Q: A tryptophan sits beside a cysteine on one helix of the target, a DUF6953 family protein from Mycobacteriales, possibly a single domain of it. The binder is an antibody Fv.

Target: MSTTKEDIACWMIKQFDDQRTISQYAMVTRIKKTFGPEWVYKNENGNPAIHKGVLAEFRKLHNGSIVWDKSYRQWKDTRNKEN

Starting binder: VH: EVQLQQSGAELVKPGASVKLSCTASGFTSTSLRIHWVKQRPEQGLEWIGRIILDDGITKYDPKFQGKATITADTSSNTAYLQLSSLTSEDTAVYYCARMSTDDYWGQGTTLTVSS VL: DIVLTQSQKFMSTSVGDRVSVTCKASQNIYKLLAWYQQKPGQSPKALIYSARLRYSGVPDRFTGSGSGTDFTLTISNVQSEDLAEYFCQQHYSGTLTFGGGTKLEIK

Computed backbone of the complex, before any changes:
């Protein structure tokens, strides 16, 4: 049972059940620990990054409901706006 | 040990209100999400809503808006479910749960609405 | 809202058999479906999330499959302790919903 890009993307969605806001750094750290280093890399600017195929699946799953905040380099879950 | 402890059984009259509690202990996270689930005999599980304990943000199934109010006390890690204008349809077992990357459920609270 | 249909309300099987519980979603939920087990007199317990990812401590004879609208929980080598009601639950939308449940009887 090999881990797929879709498995990791679904797992990423699930992480927002525990936290409304998750930084890229934190997500990279969790993916590396959970699924291994092949799913993360350092980008051209030396910042931690997630496998591009995983990110593509993640964006498809949340369909804009988990918003990227470039200023703080974090995702915010907007699916839970009531209150 | 990680635990969700619920308040005891309730017997109430139609038209009254009730407030059920769920206290989380043994969790190391401060960002706890607590869900409330209703179960009537032969009717399965119904999600009522949830609260994020540290900021009080709630979400409800539309079916329970106006019936249910979920609140929290972060100092005691306790979530509350208030049910108003009780009818016989509210007779059920009510669970609190952490349905997240971990799975923990309270023991359930039986509510009986009877005249 | 997203309706989950478990078309079989009751199923019977025997120890050692392989049984499949099905769940159909009213719309595409990708793989964002969970399976819960509730044994008589107990609180529900999660088995699987995101269609096929097992929770810690869940025996590997419980497997999940499917995507889109059609999902299956398969129990291989059924044991007497698997007597329970099984519920699917979608976690695609912020408003969670459960299937109606499937009661598994062990002969």
């Amino acid at each position: 049972m090999s881990t797929t890009k879709e498995d990791i993307a679904c797992w990423m969605i699930k992480q927002f059940d525990d936290q409304r806001t998750i930084s890229q750094y934190a997500m990279v750290t969790r993916i590396k620990k959970t699924f291994g280093p092949e799913w993360v890399y350092k980008n051209e600017n030396g910042n931690p990054a997630i496998h591009k195929g995983v990110l593509a699946e993640f964006r498809k799953l949340h369909n804009g409901s988990i918003v990227w905040d470039k200023s703080y380099r974090q995702w915010k879950d907007t699916r839970n706006k009531e209150n | 040990e990680v635990q969700l402890q619920q308040s005891g059984a309730e017997l109430v009259k139609p038209g009254a209100s009730v407030k059920l509690s769920c206290t989380a202990s043994g969790f190391t996270s401060t960002s706890l999400r607590i869900h409330w689930v209703k179960q009537r005999p032969e009717q399965g599980l119904e999600w009522i809503g949830r609260i994020i304990l540290d900021d009080g943000i709630t979400k409800y199934d539309p079916k329970f808006q106006g019936k249910a109010t979920i609140t929290a006390d972060t100092s005691s890690n306790t979530a509350y479910l208030q049910l108003s204008s009780l009818t016989s349809e509210d007779t059920a077992v009510y669970y609190c749960a952490r349905m997240s990357t971990d799975d923990y459920w309270g023991q359930g609270t039986t509510l009986t609405v009877s005249s | 809202d997203i309706v989950l249909t478990q078309s079989q309300k009751f199923m019977s099987t025997s120890v050692g058999d392989r049984v499949s519980v099905t769940c159909k979603a009213s719309q595409n939920i990708y793989k964002l479906l969970a399976w819960y087990q509730q044994k008589p007199g107990q609180s529900p317990k999660a088995l699987i999330y995101s269609a096929r990812l097992r929770y810690s401590g869940v025996p590997d004879r419980f497997t999940g499959s499917g995507s889109g609208t059609d999902f299956t929980l398969t129990i291989s080598n059924v044991q007497s302790e698997d007597l329970a009601e099984y519920f699917c639950q979608q976690h695609y939308s912020g408003t969670l919903t459960f299937g109606g449940g499937t009661k598994l009887e062990i002969k």

How does the binder meet that helix?

A: Its light chain (LC) lies against C10 and W11, while its heavy chain (HC) meets the acidic pair D17 and D18. Residues without a chain label are the target's, and numbering is sequential along each chain. All structures and binding effects here are computed predictions, not measurements. Each trial is compared with the parent sequence, the best design up to that point.

Q: Would LC L32->Y with LC R52->Y be a gain or a loss for binding?

A: A large predicted loss. In the parent sequence, LC L32 rests against C10 and I13, and LC R52 touches M1 and forms a salt bridge with D7. The variant cannot be placed reliably on the target. Losing the charge pair or crowding the helix could be responsible, but the changes are not separated.

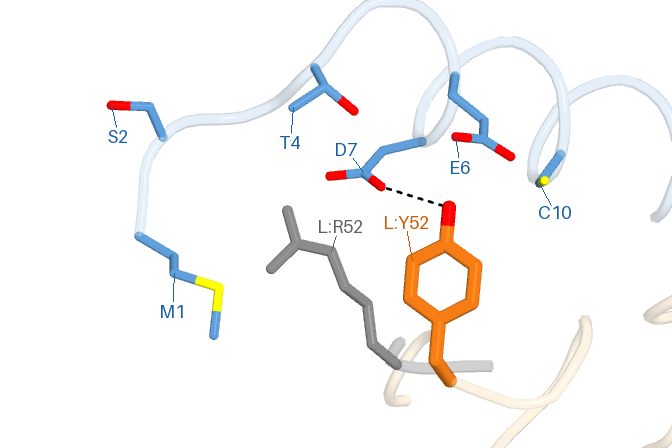
LC R52->Y near M1, S2, T4, E6, D7 and C10, with the old side chain gray, the new one orange and target residues blue. These views use one predicted model apiece and draw its polar contacts as dashes; the text goes by what most predictions agree on, which may be fewer bonds.

Q: Does LC Y30->F make the binder bind better?

A: No, predicted binding stays about the same. In CDR-L1, the tyrosine lies against K60 and L61, while phenylalanine keeps only L61. The hydroxyl appears dispensable.

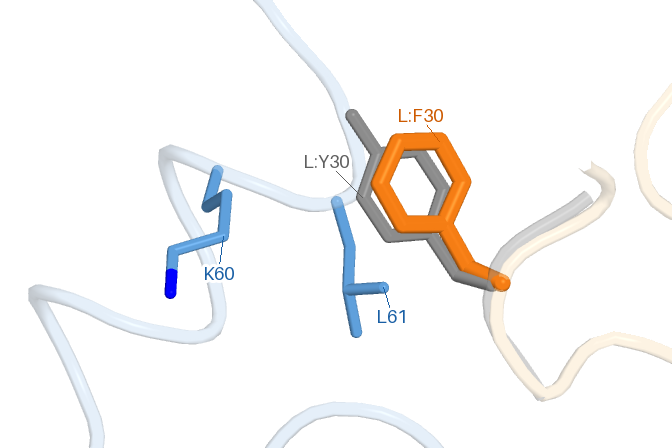
LC Y30->F beside K60 and L61.

Q: True or false: HC S100->D would cost the binder some binding.

A: True, the predicted loss is large. This CDR-H3 serine touches D17 and hydrogen-bonds to D18. With aspartate, no reliable binding arrangement emerges, probably because a third carboxylate is repelled by the acidic pair.

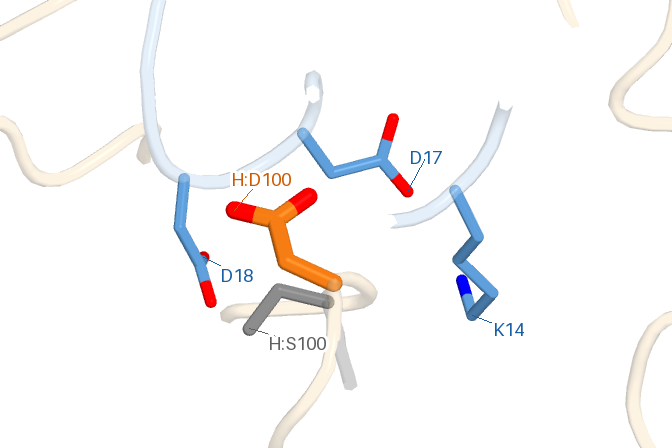
HC S100->D near K14, D17 and D18.

Q: Evaluate LC Y92->F: better binder, worse binder, or equivalent?

A: Equivalent, as modelled. The CDR-L3 tyrosine only grazes L61 and R79, and phenylalanine makes no lasting contact, so there seems little to lose. Elsewhere, LC Y49 gains a hydrogen bond to W11.

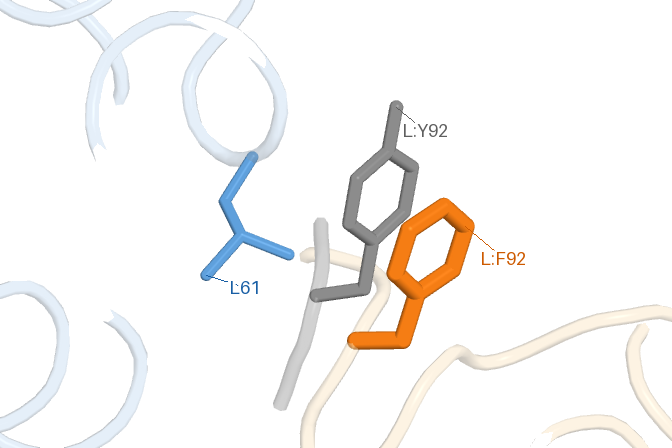
LC Y92->F near L61.

Q: Does the HC T58->P variant bind more tightly than the parent sequence?

A: No, predicted binding is essentially unchanged. The CDR-H2 threonine brushes E82 and N83, and proline has no consistent contact. HC I52 now reaches R20, and the HC M99 backbone hydrogen-bonds to K14, without net benefit. None of the changes so far is kept.

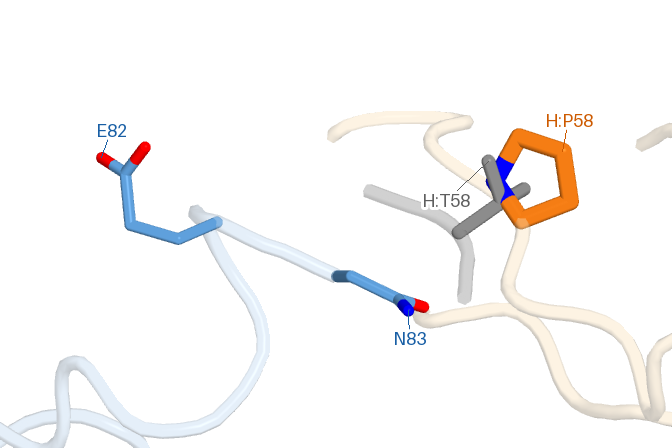
HC T58->P near E82 and N83.

Q: Would HC I52->F be a gain or a loss?

A: A predicted gain, and it is carried forward. Isoleucine at this CDR-H2 position makes no stable contact, whereas phenylalanine lies against R20 and N80. A longer, flat side chain plausibly suits their planar guanidinium and amide groups. HC D54 also gains a salt bridge with R20, although HC R33 loses its hydrogen bond to the F16 backbone.

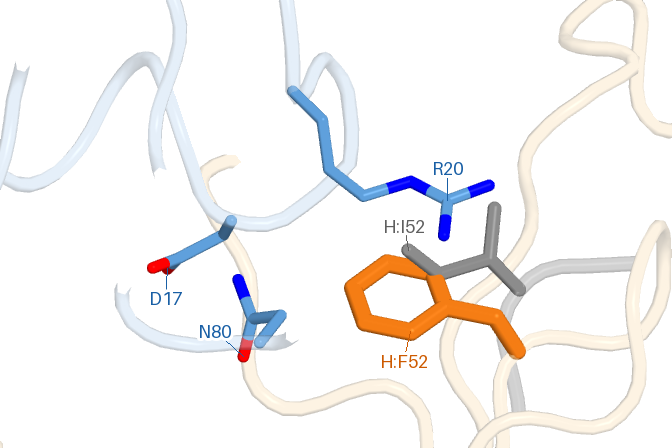
HC I52->F among D17, R20 and N80.

Q: Does HC S29->R improve binding?

A: Yes, predicted binding goes up, and the arginine joins the parent sequence. The CDR-H1 serine hardly reaches D18, while arginine lies against it and forms a salt bridge. Added reach and positive charge seem to outweigh two lost contacts, HC S31's hydrogen bond to the D18 backbone and HC S100's packing against D17.

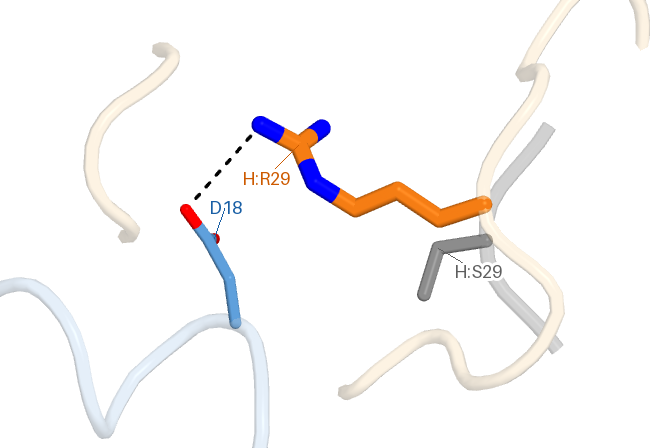
HC S29->R beside D18.

Q: True or false: HC R29->K with HC D55->Y would cost some binding.

A: True, much is predicted to be lost. Lysine keeps the charge but not arginine's hold on D18. In CDR-H2, tyrosine still touches R20 but cannot make the aspartate's salt bridge. The binder shifts, and the salt bridges from HC D54 to R20 and HC K59 to E82 also go. Disrupted charge pairing is a likely cause, though neither change can be blamed alone.

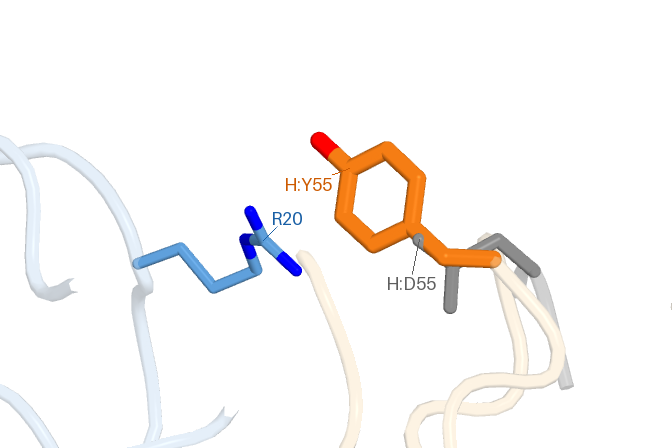
HC D55->Y beside R20.

Q: Is LC Y30->Q better, worse, or equivalent?

A: Equivalent in the prediction, so tyrosine stays. Both side chains rest against L61, which suggests that this contact needs no aromatic ring.

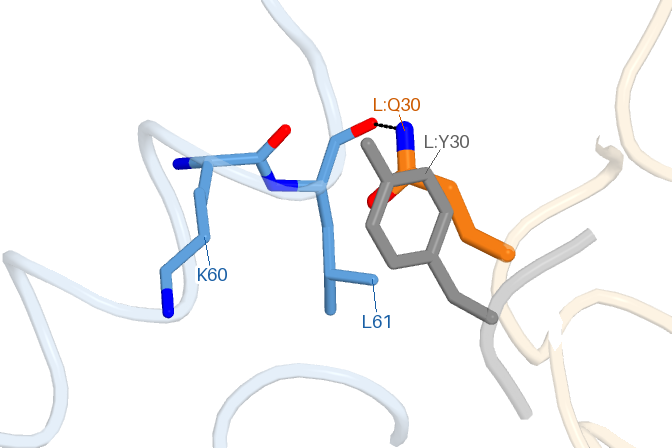
LC Y30->Q beside K60 and L61.

Q: With LC K31->R and LC G94->N, does the binder hold the target more tightly?

A: Yes, it is predicted to bind more tightly, and both changes are kept. In CDR-L1, arginine retains the lysine's salt bridge with D7 and its contact with C10, while trading packing against E6 for packing against D7. In CDR-L3, glycine has no lasting contact, but asparagine lies against R79 and hydrogen-bonds to its backbone. Either change, or both, could supply the gain.

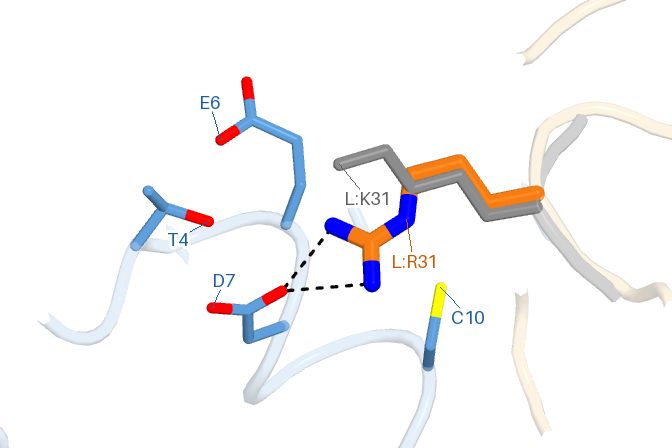
LC K31->R near T4, E6, D7 and C10.

Q: Gain or loss for HC M99->D?

A: A predicted loss. The CDR-H3 methionine just grazes K14 and D17. Aspartate forms a salt bridge with K14 but sits close to the like charge of D17. HC R33 stops packing against D17, and LC Y30 leaves L61. Repulsion probably outweighs the new pairing, even with contacts gained from HC D55 to K81 and LC Y55 to K14.

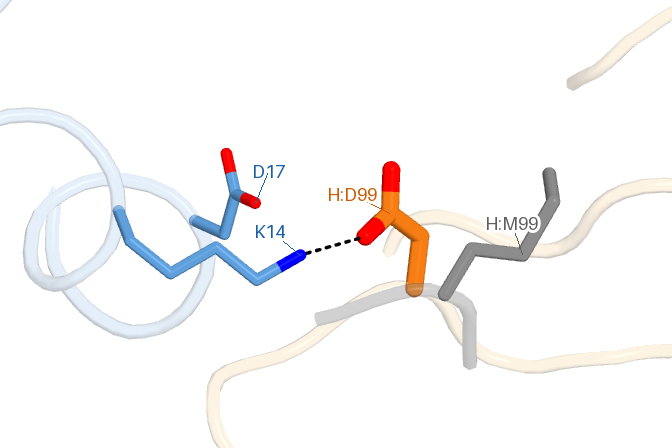
HC M99->D near K14 and D17.

Q: Does HC M99->D together with LC L32->F make it bind better?

A: No, it is predicted to bind worse. The aspartate again sits against D17, this time without the K14 salt bridge, and HC R33 and LC Y30 lose the same contacts. Phenylalanine reaches I13 and L61, where leucine only brushes C10, and LC R31 gains a salt bridge with E6. These additions apparently cannot offset the aspartate, and phenylalanine's own effect remains unknown.

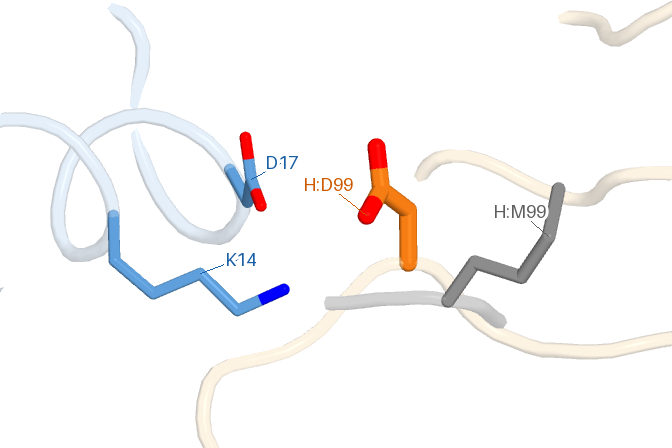
HC M99->D, from the double change, near K14 and D17.

Q: True or false: HC I57->V would weaken binding.

A: False, predicted binding is retained, with no gain. In CDR-H2, isoleucine skims R20, N80 and E82, and valine skims R20, N80 and K81. One carbon fewer seems to matter little at so loose a contact.

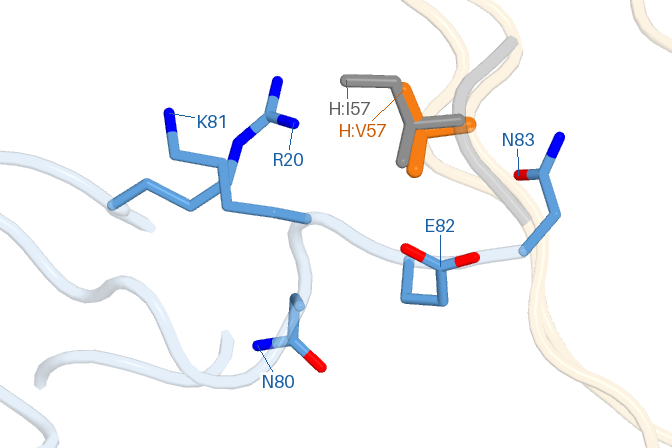
HC I57->V near R20, N80, K81, E82 and N83.

Q: Evaluate LC Y30->K: better, worse, or equivalent?

A: Equivalent, as computed. Lysine exchanges the tyrosine's packing against K60 and L61 for a hydrogen bond to the K60 backbone. With phenylalanine and glutamine also neutral, this position looks tolerant.

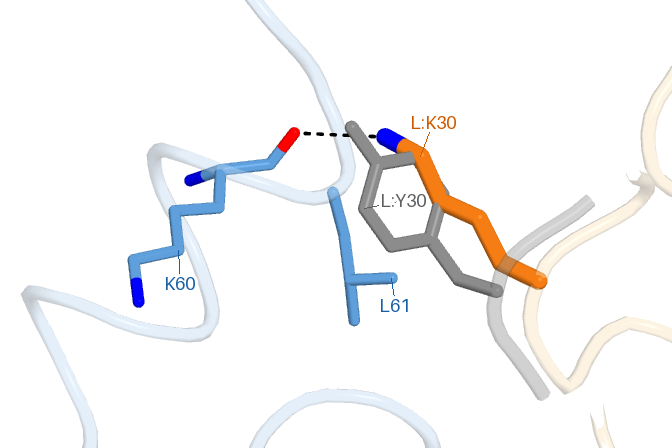
LC Y30->K beside K60 and L61.

Q: Does the variant with HC S31->N and LC Y55->D bind more tightly than the parent sequence?

A: No, predicted binding is far weaker. In CDR-H1, asparagine grazes D18 and R20 as serine does, and also Q19. In CDR-L2, tyrosine hydrogen-bonds to K14, but aspartate makes no stable contact despite its complementary charge, perhaps being too short. HC R29 stops packing against D18, and HC T101 loses its Q15 contact and its hydrogen bond to D18. New contacts from HC G56, HC R98 and LC H91 do not compensate, and each change's share is unclear.

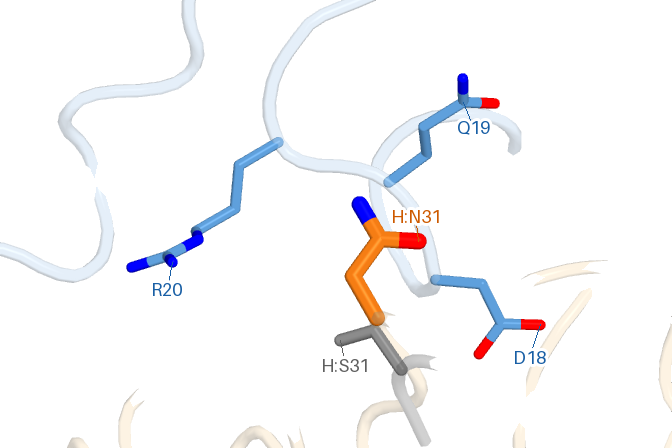
HC S31->N near D18, Q19 and R20.

Q: Would LC L32->E with LC Y55->W be a gain or a loss?

A: A predicted loss. Glutamate gives up the leucine's light touch on C10, and tryptophan lies against K14 without the tyrosine's hydrogen bond. LC Y30 also leaves L61. The missing hydroxyl or a charge beside nonpolar surface might explain it.

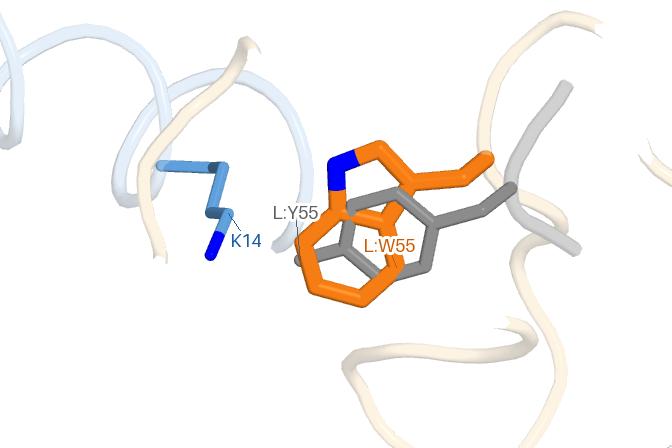
LC Y55->W beside K14.

Q: Does LC L32->V improve binding?

A: No, it is predicted to bind worse. Leucine only brushes C10, and valine makes no consistent contact. So small a difference does not readily explain the result, though leucine may help support neighboring binder residues.

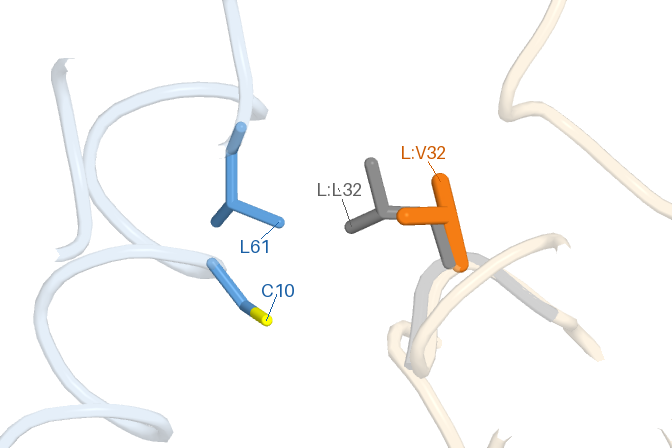
LC L32->V near C10 and L61.

Q: Which design is best overall?

A: The one carrying HC S29->R, HC I52->F, LC K31->R and LC G94->N. Its predicted binding is far better than the starting binder's, with moderate confidence in the modelled interface.

Final binder: VH: EVQLQQSGAELVKPGASVKLSCTASGFTRTSLRIHWVKQRPEQGLEWIGRIFLDDGITKYDPKFQGKATITADTSSNTAYLQLSSLTSEDTAVYYCARMSTDDYWGQGTTLTVSS VL: DIVLTQSQKFMSTSVGDRVSVTCKASQNIYRLLAWYQQKPGQSPKALIYSARLRYSGVPDRFTGSGSGTDFTLTISNVQSEDLAEYFCQQHYSNTLTFGGGTKLEIK

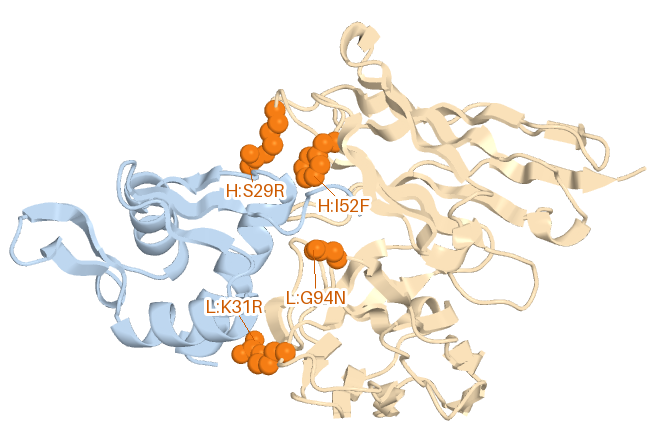
The whole final complex, with the target pale blue, the binder pale orange and side chains that differ from the start as orange spheres.

Q: What does this target want from a binder?

A: The predictions favor positive charges and hydrogen-bond donors around D17 and D18. HC R33 and HC R98 form salt bridges there, HC S100 and HC T101 hydrogen-bond to D18, and HC R29 lies against it, though its salt bridge is not seen in the final model. D7 likewise pairs with arginines, LC R31 and LC R52.

R20 takes the opposite charge, from HC D54 and HC D55, along with the ring of HC F52, which shares N80 with HC R50. The hydroxyl of LC Y55 meets K14, and the amide of LC N94 meets the R79 backbone. Leucine is favored over valine at LC 32, while LC 30, LC 92, HC 57 and HC 58 tolerate the substitutions tried.

The predictions argue most clearly against aspartate at HC 99 or HC 100, beside the acidic pair. Less certainly, because those changes come in pairs, they discourage giving up the charge pairs at D7, D18 and R20 or the hydrogen bond to K14.